The target was the ribosomal silencing factor RsfS from Staphylococcaceae.

Target sequence: MKSEALLEMMVDACDNKRAEDIMTFDVKDTSSVTDFYVICQGNSDRQVQAIADEIKEQAKEQDIEALVEGYREAKWILCDLNDVIIHVFHRPEREYYNLERLFKNGEHVDTRI

Starting nanobody, numbered sequentially along its chain: QVQLQESGGGLVQPGGSLRLSCAASGFTRISLFMSWVRQAPGEGREWVSSILLEFGLPYYADSVKGRFTIARDNVKNTLYLLMDSLKSDDTAVYYCARASHPTLLESFAYWGQGTQVTVSS

Backbone model:
Amino acid sequence: MKSEALLEMMVDACDNKRAEDIMTFDVKDTSSVTDFYVICQGNSDRQVQAIADEIKEQAKEQDIEALVEGYREAKWILCDLNDVIIHVFHRPEREYYNLERLFKNGEHVDTRI
Amino acid sequence: QVQLQESGGGLVQPGGSLRLSCAASGFTRISLFMSWVRQAPGEGREWVSSILLEFGLPYYADSVKGRFTIARDNVKNTLYLLMDSLKSDDTAVYYCARASHPTLLESFAYWGQGTQVTVSS
Repeated sequence: MKSEALLEMMVDACDNKRAEDIMTFDVKDTSSVTDFYVICQGNSDRQVQAIADEIKEQAKEQDIEALVEGYREAKWILCDLNDVIIHVFHRPEREYYNLERLFKNGEHVDTRI
Repeated sequence: QVQLQESGGGLVQPGGSLRLSCAASGFTRISLFMSWVRQAPGEGREWVSSILLEFGLPYYADSVKGRFTIARDNVKNTLYLLMDSLKSDDTAVYYCARASHPTLLESFAYWGQGTQVTVSS
């Protein structure tokens, strides 16, 4: 399936579980890792997990196995679907780390060696 | 399966330097964090530093900020901890770990065996 269609499905999955402040970033021209990033938040550990569960379930319907990290702690969950990477935050973690600033129109990803 | 192996520990004098290495294998293409955690004898584990692997963003505990540098080599799949201006309080076993949160030790899922750093006064 095309990465744009997968992005729409994943935004819908987040929205179905009432994720807040859903942001998407097209990184096809600036990243070799993925085509899109999604950043969103939940207001409780349970909601953060529910968002990740919906992402994983809808990905599975498309024969995509999502790689999920951070599920148990539900502070910062990574869902890697290859062409789309979703960061699901508990709200305080999102505010503290401010990950989305890295994707502001041409902002650098600093890689140290 | 994920494997982590630390090396580079040893005995140094106060003010000295060491470089720790962590060879990593078995990871898929994306992990959130690689981290260094230390444990002094008779003490709990103390978070030292993490790097957000996707973007190379480093984070440091206040106790090591300005003295330690976390870095990675994507070609060799190796994590480093460059330790300068070492103090006796830095004496500990240093562990490399994979984590899903930069500082929450409960999120640290995979651990190496540790390498001993001893700073003799």

Every structure and outcome described here came from computation, and none was measured.

The first step made two swaps in the nanobody, p.Leu32Met in CDR1 and p.Tyr59Phe in CDR2, and the result was predicted to bind better than the starting design. Leu32 had rested against the target's Trp76 and Leu78, with a backbone hydrogen bond to Glu69. Met32 lost that bond but lay against all three residues, perhaps because its flexible side chain fitted these strands more easily. Phe59 kept the contact with the target's Tyr97 despite lacking tyrosine's hydroxyl. Neither swap could be credited alone, and both were carried forward into the parent, the best design so far.

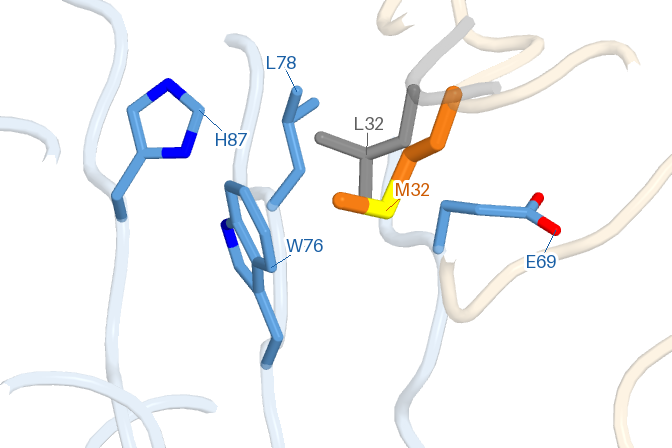
The p.Leu32Met swap, with the old side chain in gray, the new one in orange, and target residues Glu69, Trp76, Leu78 and His87 in blue. These views use one predicted model apiece and draw its polar contacts as dashes; the description keeps to bonds found in a majority of the models.

The next step paired p.Met32Leu with p.Ser100Ala in CDR3 and was predicted to weaken binding. Leu32 regained its backbone hydrogen bond to the target's Glu69 and kept methionine's neighbors. Ser100 had formed a hydrogen bond with the target's Glu73, whereas alanine, which has no hydroxyl, only grazed Gly70 and Trp76. The missing bond was a plausible cost, though the two effects could not be separated.

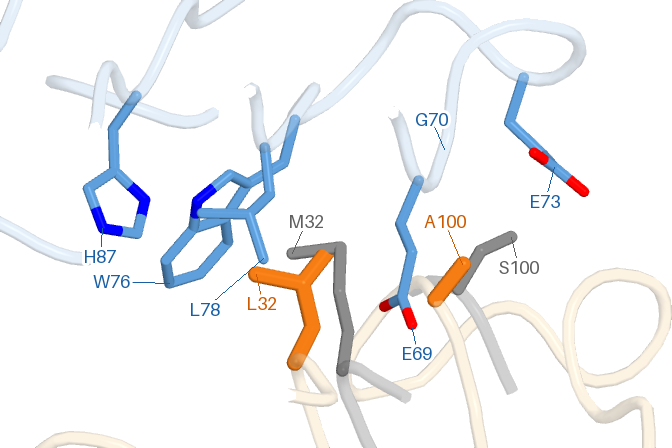
The p.Met32Leu and p.Ser100Ala swaps among target residues Glu69, Gly70, Glu73, Trp76 and Leu78.

With p.Leu52Ile and p.Phe55Ile, both in CDR2, the nanobody was predicted to bind worse than the parent. Position 52 still touched the target's Trp76. Phe55 had nestled among the target's Tyr37, Leu99, Leu102 and Phe103, but of these the smaller isoleucine reached only Tyr37 and Leu99, suggesting that it underfilled this hydrophobic patch. The nanobody also shifted. Its Ser31 gained a hydrogen bond to the target's Asp80 and its Arg29 reached Leu67, but Arg29 lost its bonds to the target backbone at Val33 and Asn82, and Met32 left Trp76.

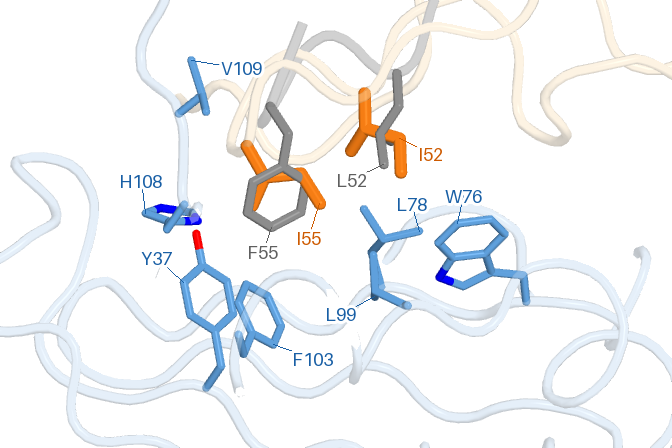
The p.Phe55Ile and p.Leu52Ile swaps near target residues Tyr37, Trp76, Leu99 and Phe103.

Combining p.Met32Leu with p.Glu106Asp in CDR3 made the design less likely to bind, by the model. Leu32 touched the same residues as Met32. The backbone of Glu106 had bonded to the target's Arg72, while the shorter Asp106 merely brushed Glu73. The binder's Leu57, Pro102 and Leu104 also lost their respective contacts with the target's Leu102, Trp76 and Glu73. The interface thus appeared to loosen even though both swaps were chemically conservative.

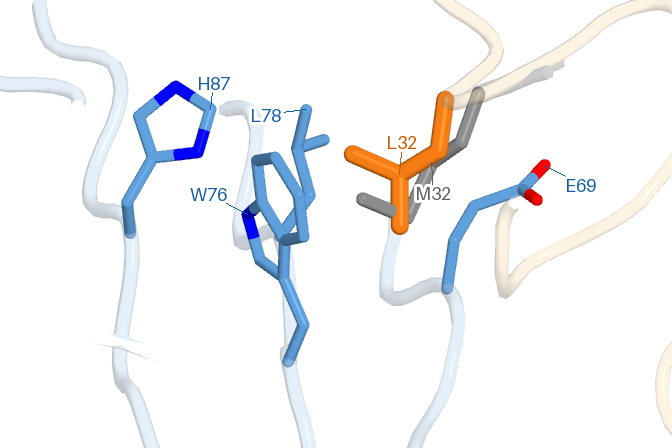
The p.Met32Leu swap beside target residues Glu69, Trp76, Leu78 and His87.

A charge reversal in CDR2, p.Glu54Arg, was predicted to strengthen binding. Glu54 had formed hydrogen bonds with the target's Tyr37 and His87. Arg54 instead made a salt bridge with the target's Asp80, lay along Val33, Asp110 and Ile113, and bonded through its backbone to Thr111. Its neighbors Leu53 and Phe55 picked up contacts with the target's Ile113 and Asp110, respectively, although the binder's Leu104 lost touch with Glu73. A long, positive side chain probably suited this acidic region better and helped the loop engage the target's C-terminal tail. This design became the parent, carrying Met32, Arg54 and Phe59.

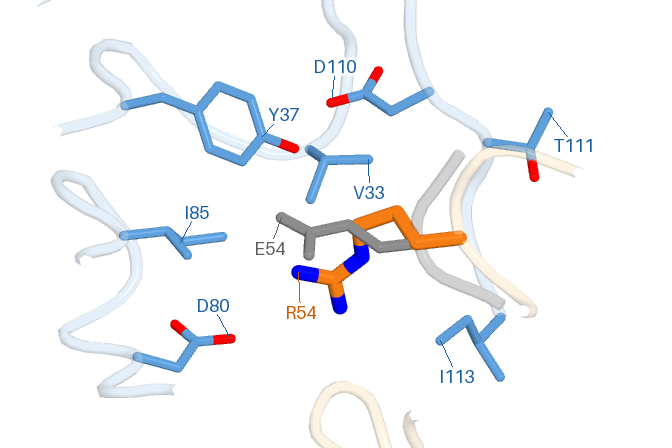
The p.Glu54Arg swap with target residues Val33, Tyr37, Asp80, Asp110, Thr111 and Ile113.

From that parent, p.Arg54Met and p.Ser100Gly gave a design predicted to bind far worse. The model could not place it reliably on the target, so no new contacts could be read. Methionine lacked the charge for the salt bridge to the target's Asp80, and glycine lacked the hydroxyl for the bond to Glu73. Either loss, or a more flexible CDR3, might have contributed.

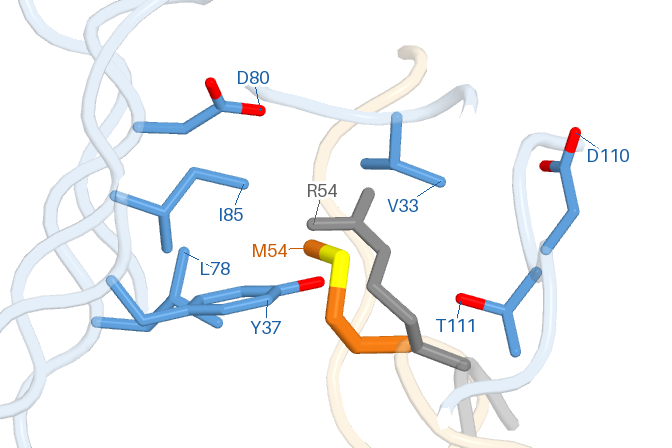
The p.Arg54Met swap near target residues Val33, Asp80, Asp110 and Thr111.

The CDR3 swap p.Thr103Ile was predicted to weaken binding greatly. Threonine and isoleucine each made only glancing contact with the target's Tyr97, so the contacts did not explain the result.

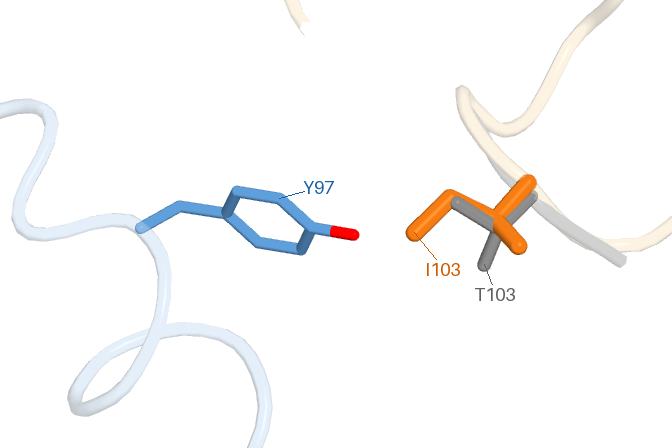
The p.Thr103Ile swap beside the target's Tyr97.

After p.Leu57Asp in CDR2, the model rated the nanobody much less likely to bind. Leu57 had sat at the fringe of the target's Leu99 and Leu102. Asp57 made firmer contact with Leu102 and a salt bridge to the target's Arg101, while the binder's Arg29 no longer pressed against Asp80. One possible explanation was that a charge beside a hydrophobic patch cost more in lost hydration than the new salt bridge repaid.

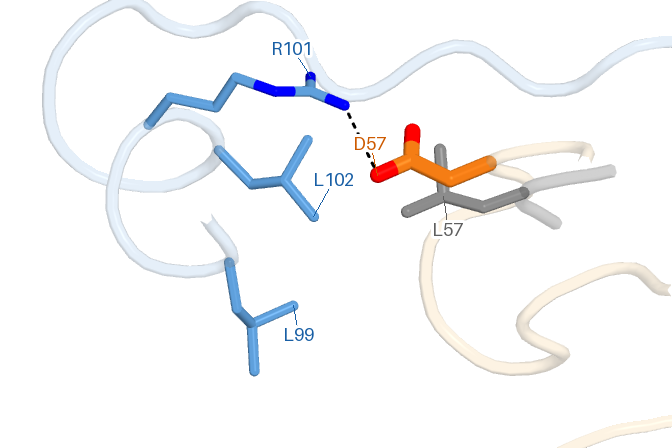
The p.Leu57Asp swap with target residues Leu99, Arg101 and Leu102.

The following step introduced p.Arg98Ser and p.Pro102Val into CDR3, and the variant was predicted to bind much worse. No dependable arrangement of the complex emerged. In the parent, Arg98 formed a salt bridge with the target's Glu69, and Pro102 sat against the rings of the target's Trp76 and Tyr97. Serine removed the charge, and valine removed a backbone constraint that may have shaped the loop, but their shares of the damage were unknown.

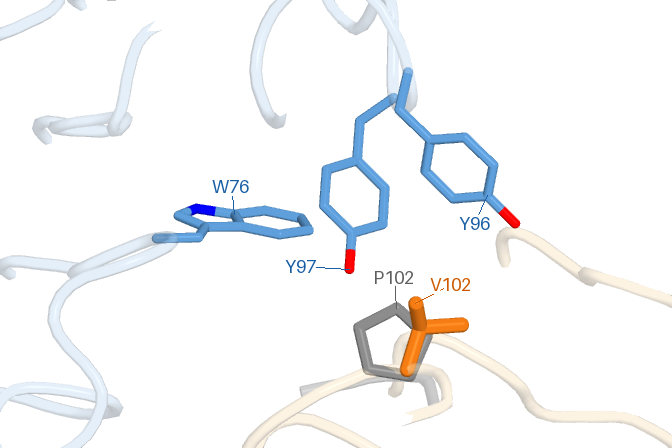
The p.Pro102Val swap near target residues Trp76, Tyr96 and Tyr97.

In CDR1, p.Ile30Thr and p.Met32Leu together were predicted to weaken binding sharply. Ile30 had spanned the target's Leu67, Glu69, Leu78 and Asp80, and the smaller, more polar threonine no longer reached Glu69. Leu32 kept the target's Glu69 and Leu78 but lost Trp76. Thinner hydrophobic cover over these strands was a likely cause. As in the earlier returns to Leu32, a second swap obscured the effect of leucine itself.

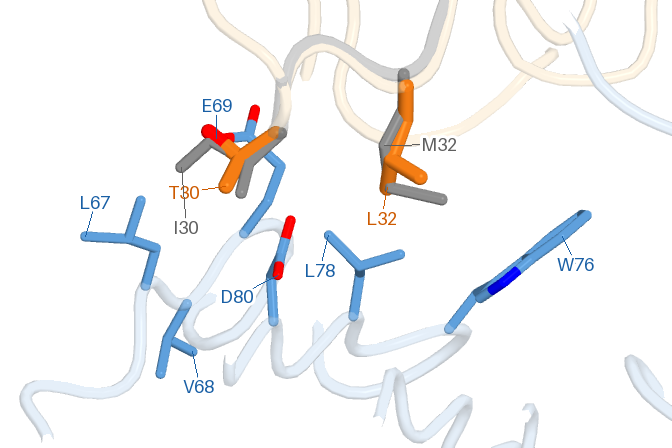
The p.Ile30Thr and p.Met32Leu swaps with target residues Leu67, Glu69, Trp76, Leu78 and Asp80.

A design carrying p.Ser31Trp, also in CDR1, was predicted to bind worse. Like serine, tryptophan only skimmed the target's Ile113, and the neighboring Ile30 lost its contact with the target's Asp80. The large ring found no new partner and may have disturbed the loop.

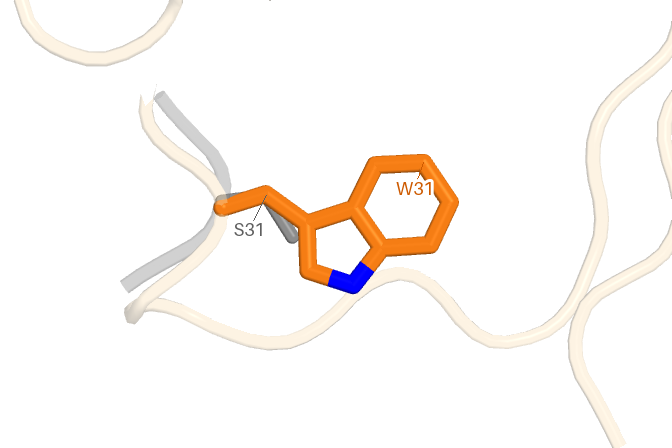
The p.Ser31Trp swap, with no target residue near enough to be drawn.

Next came p.Phe55His in CDR2, which left the nanobody far less likely to bind, by the model. Histidine stayed against the target's Tyr37 and Phe103 and formed hydrogen bonds with Tyr37 and His87, but it gave up Leu99, Leu102 and Asp110. The binder settled differently: its Phe59 reached the target's Trp76, while its Arg29 lost both the salt bridge to Asp80 and the bond to the Val33 backbone. Together with the earlier isoleucine variant, this suggested that the site favored a side chain both large and nonpolar.

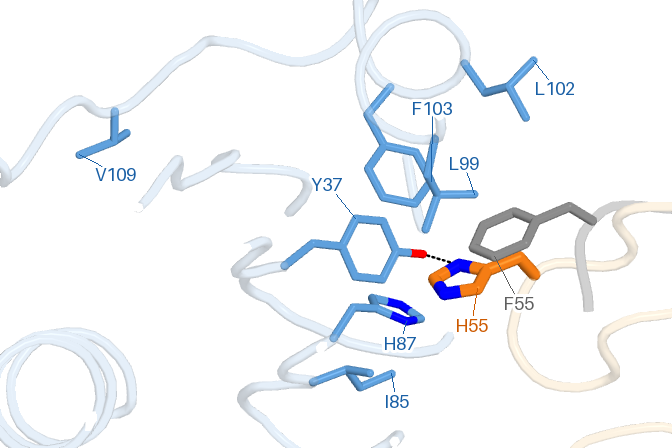
The p.Phe55His swap among target residues Tyr37, His87, Leu99, Leu102 and Phe103.

The swap p.Arg54Asp was predicted to weaken binding by a wide margin. Asp54 touched only the target's Tyr37, forfeiting the salt bridge to Asp80, the backbone bonds to Thr111 and the contacts around them. The binder's Leu53 and Phe55 also let go of the target's tail. A short, negative side chain was probably ill suited to a region holding Asp80 and Asp110, consistent with arginine's earlier advantage over glutamate.

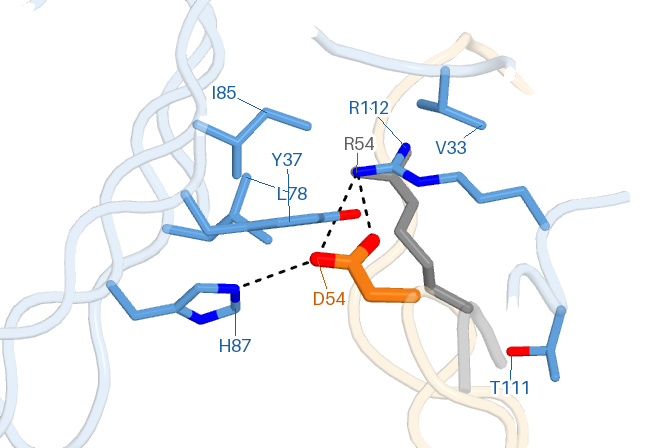
The p.Arg54Asp swap near target residues Val33, Tyr37, His87 and Thr111.

Made by itself, p.Ser100Ala gave a nanobody predicted to bind far worse than the parent. Alanine preserved the contact with the target's Glu69 but not the hydrogen bond to Glu73, and a new contact between the binder's Arg29 and the target's Leu67 did not compensate. Because this step removed only a hydroxyl, it gave the clearest evidence that the bond to Glu73 mattered.

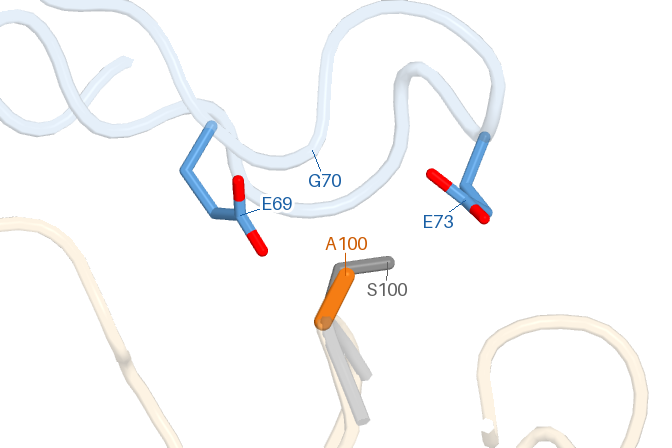
The p.Ser100Ala swap beside target residues Glu69, Gly70 and Glu73.

When p.His101Val and p.Ser107Lys entered CDR3 together, the model found binding much less likely and offered no trustworthy placement. His101 had leaned on the target's Lys75 and formed a hydrogen bond with Glu93, which valine's side chain could not do. Ser107 had touched the target's Glu73. Lysine might have complemented that acid, but it also brought bulk and positive charge toward the target's Arg72 and Lys75, so either swap could have been responsible.

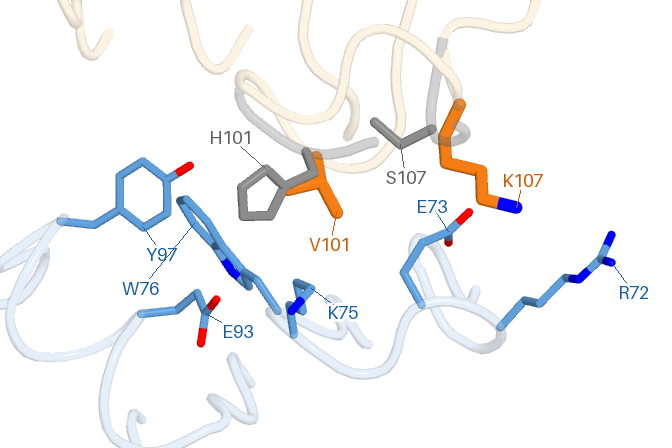
The p.His101Val and p.Ser107Lys swaps with target residues Arg72, Glu73, Lys75 and Glu93.

Another step joined p.Thr28Ile in CDR1 to p.His101Ala and was predicted to weaken binding severely. The modelled complex was too uncertain to interpret. In the parent, Thr28 had scarcely reached the target's Ile113, so the loss of His101 and its bond to the target's Glu93 seemed the likelier cause, although neither swap was tested alone.

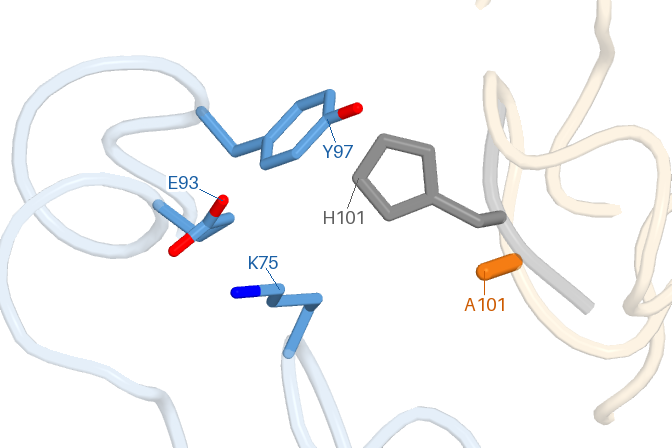
The p.His101Ala swap near target residues Lys75, Glu93 and Tyr97.

With p.Thr28Glu and p.Ser100Ala, the design was predicted to bind far worse, and its position on the target was again unresolved. Alanine could not supply the bond to the target's Glu73 and had already caused a large drop on its own. Whether glutamate at the peripheral position 28 added to the harm remained unclear.

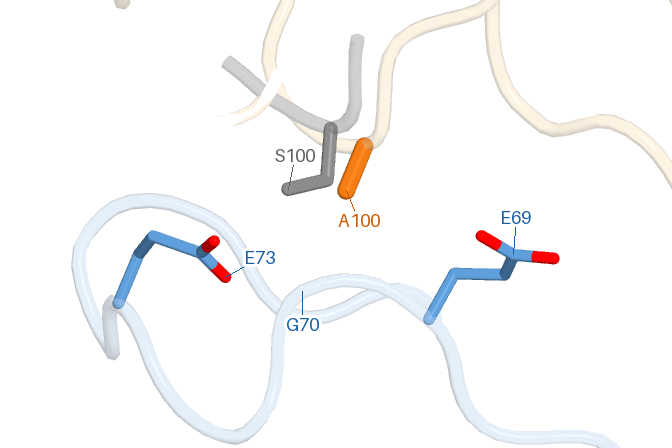
The p.Ser100Ala swap with target residues Glu69, Gly70 and Glu73.

The best design overall was the parent made in the fifth step, carrying p.Leu32Met, p.Glu54Arg and p.Tyr59Phe. It was predicted to bind far better than the starting nanobody, and its interface was modelled with confidence.

Final sequence: QVQLQESGGGLVQPGGSLRLSCAASGFTRISMFMSWVRQAPGEGREWVSSILLRFGLPFYADSVKGRFTIARDNVKNTLYLLMDSLKSDDTAVYYCARASHPTLLESFAYWGQGTQVTVSS

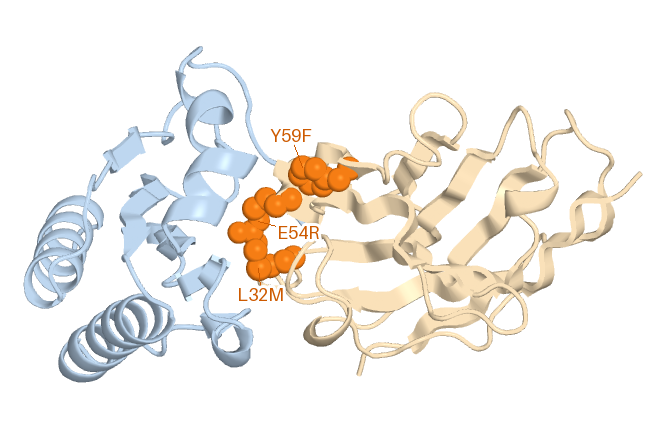
The whole final complex, with the target in pale blue, the binder in pale orange, and the side chains that differ from the start as orange spheres.

Taken together, the predictions favored a binder that covered the hydrophobic surface of RsfS and supplied partners for its acidic residues. Single swaps gave the firmest support to three binder positions. Position 54 did best with a long, positive arginine reaching the target's Asp80 and tail. Position 55 favored a large nonpolar ring against the target's Tyr37, Leu99, Leu102 and Phe103, and position 100 favored serine, with its hydroxyl for the target's Glu73.

Support for the other positions rested on modelled contacts and paired swaps. The binder's nonpolar Ile30, Met32, Phe33, Leu52, Phe59 and Pro102 covered the surface around the target's Trp76, Leu78 and Tyr97. Its Arg29 and Arg98 supplied positive charges for the target's Asp80 and Glu69, and its His101 supplied a hydrogen bond to Glu93.

The predictions disfavored acidic side chains at binder positions 54 and 57, smaller or more polar ones at 55, tryptophan at 31, isoleucine at 103, and designs that stripped CDR3 of its polar contacts. They also cautioned against judging a swap by a new hydrogen bond or salt bridge alone, since both appeared in designs predicted to bind far worse.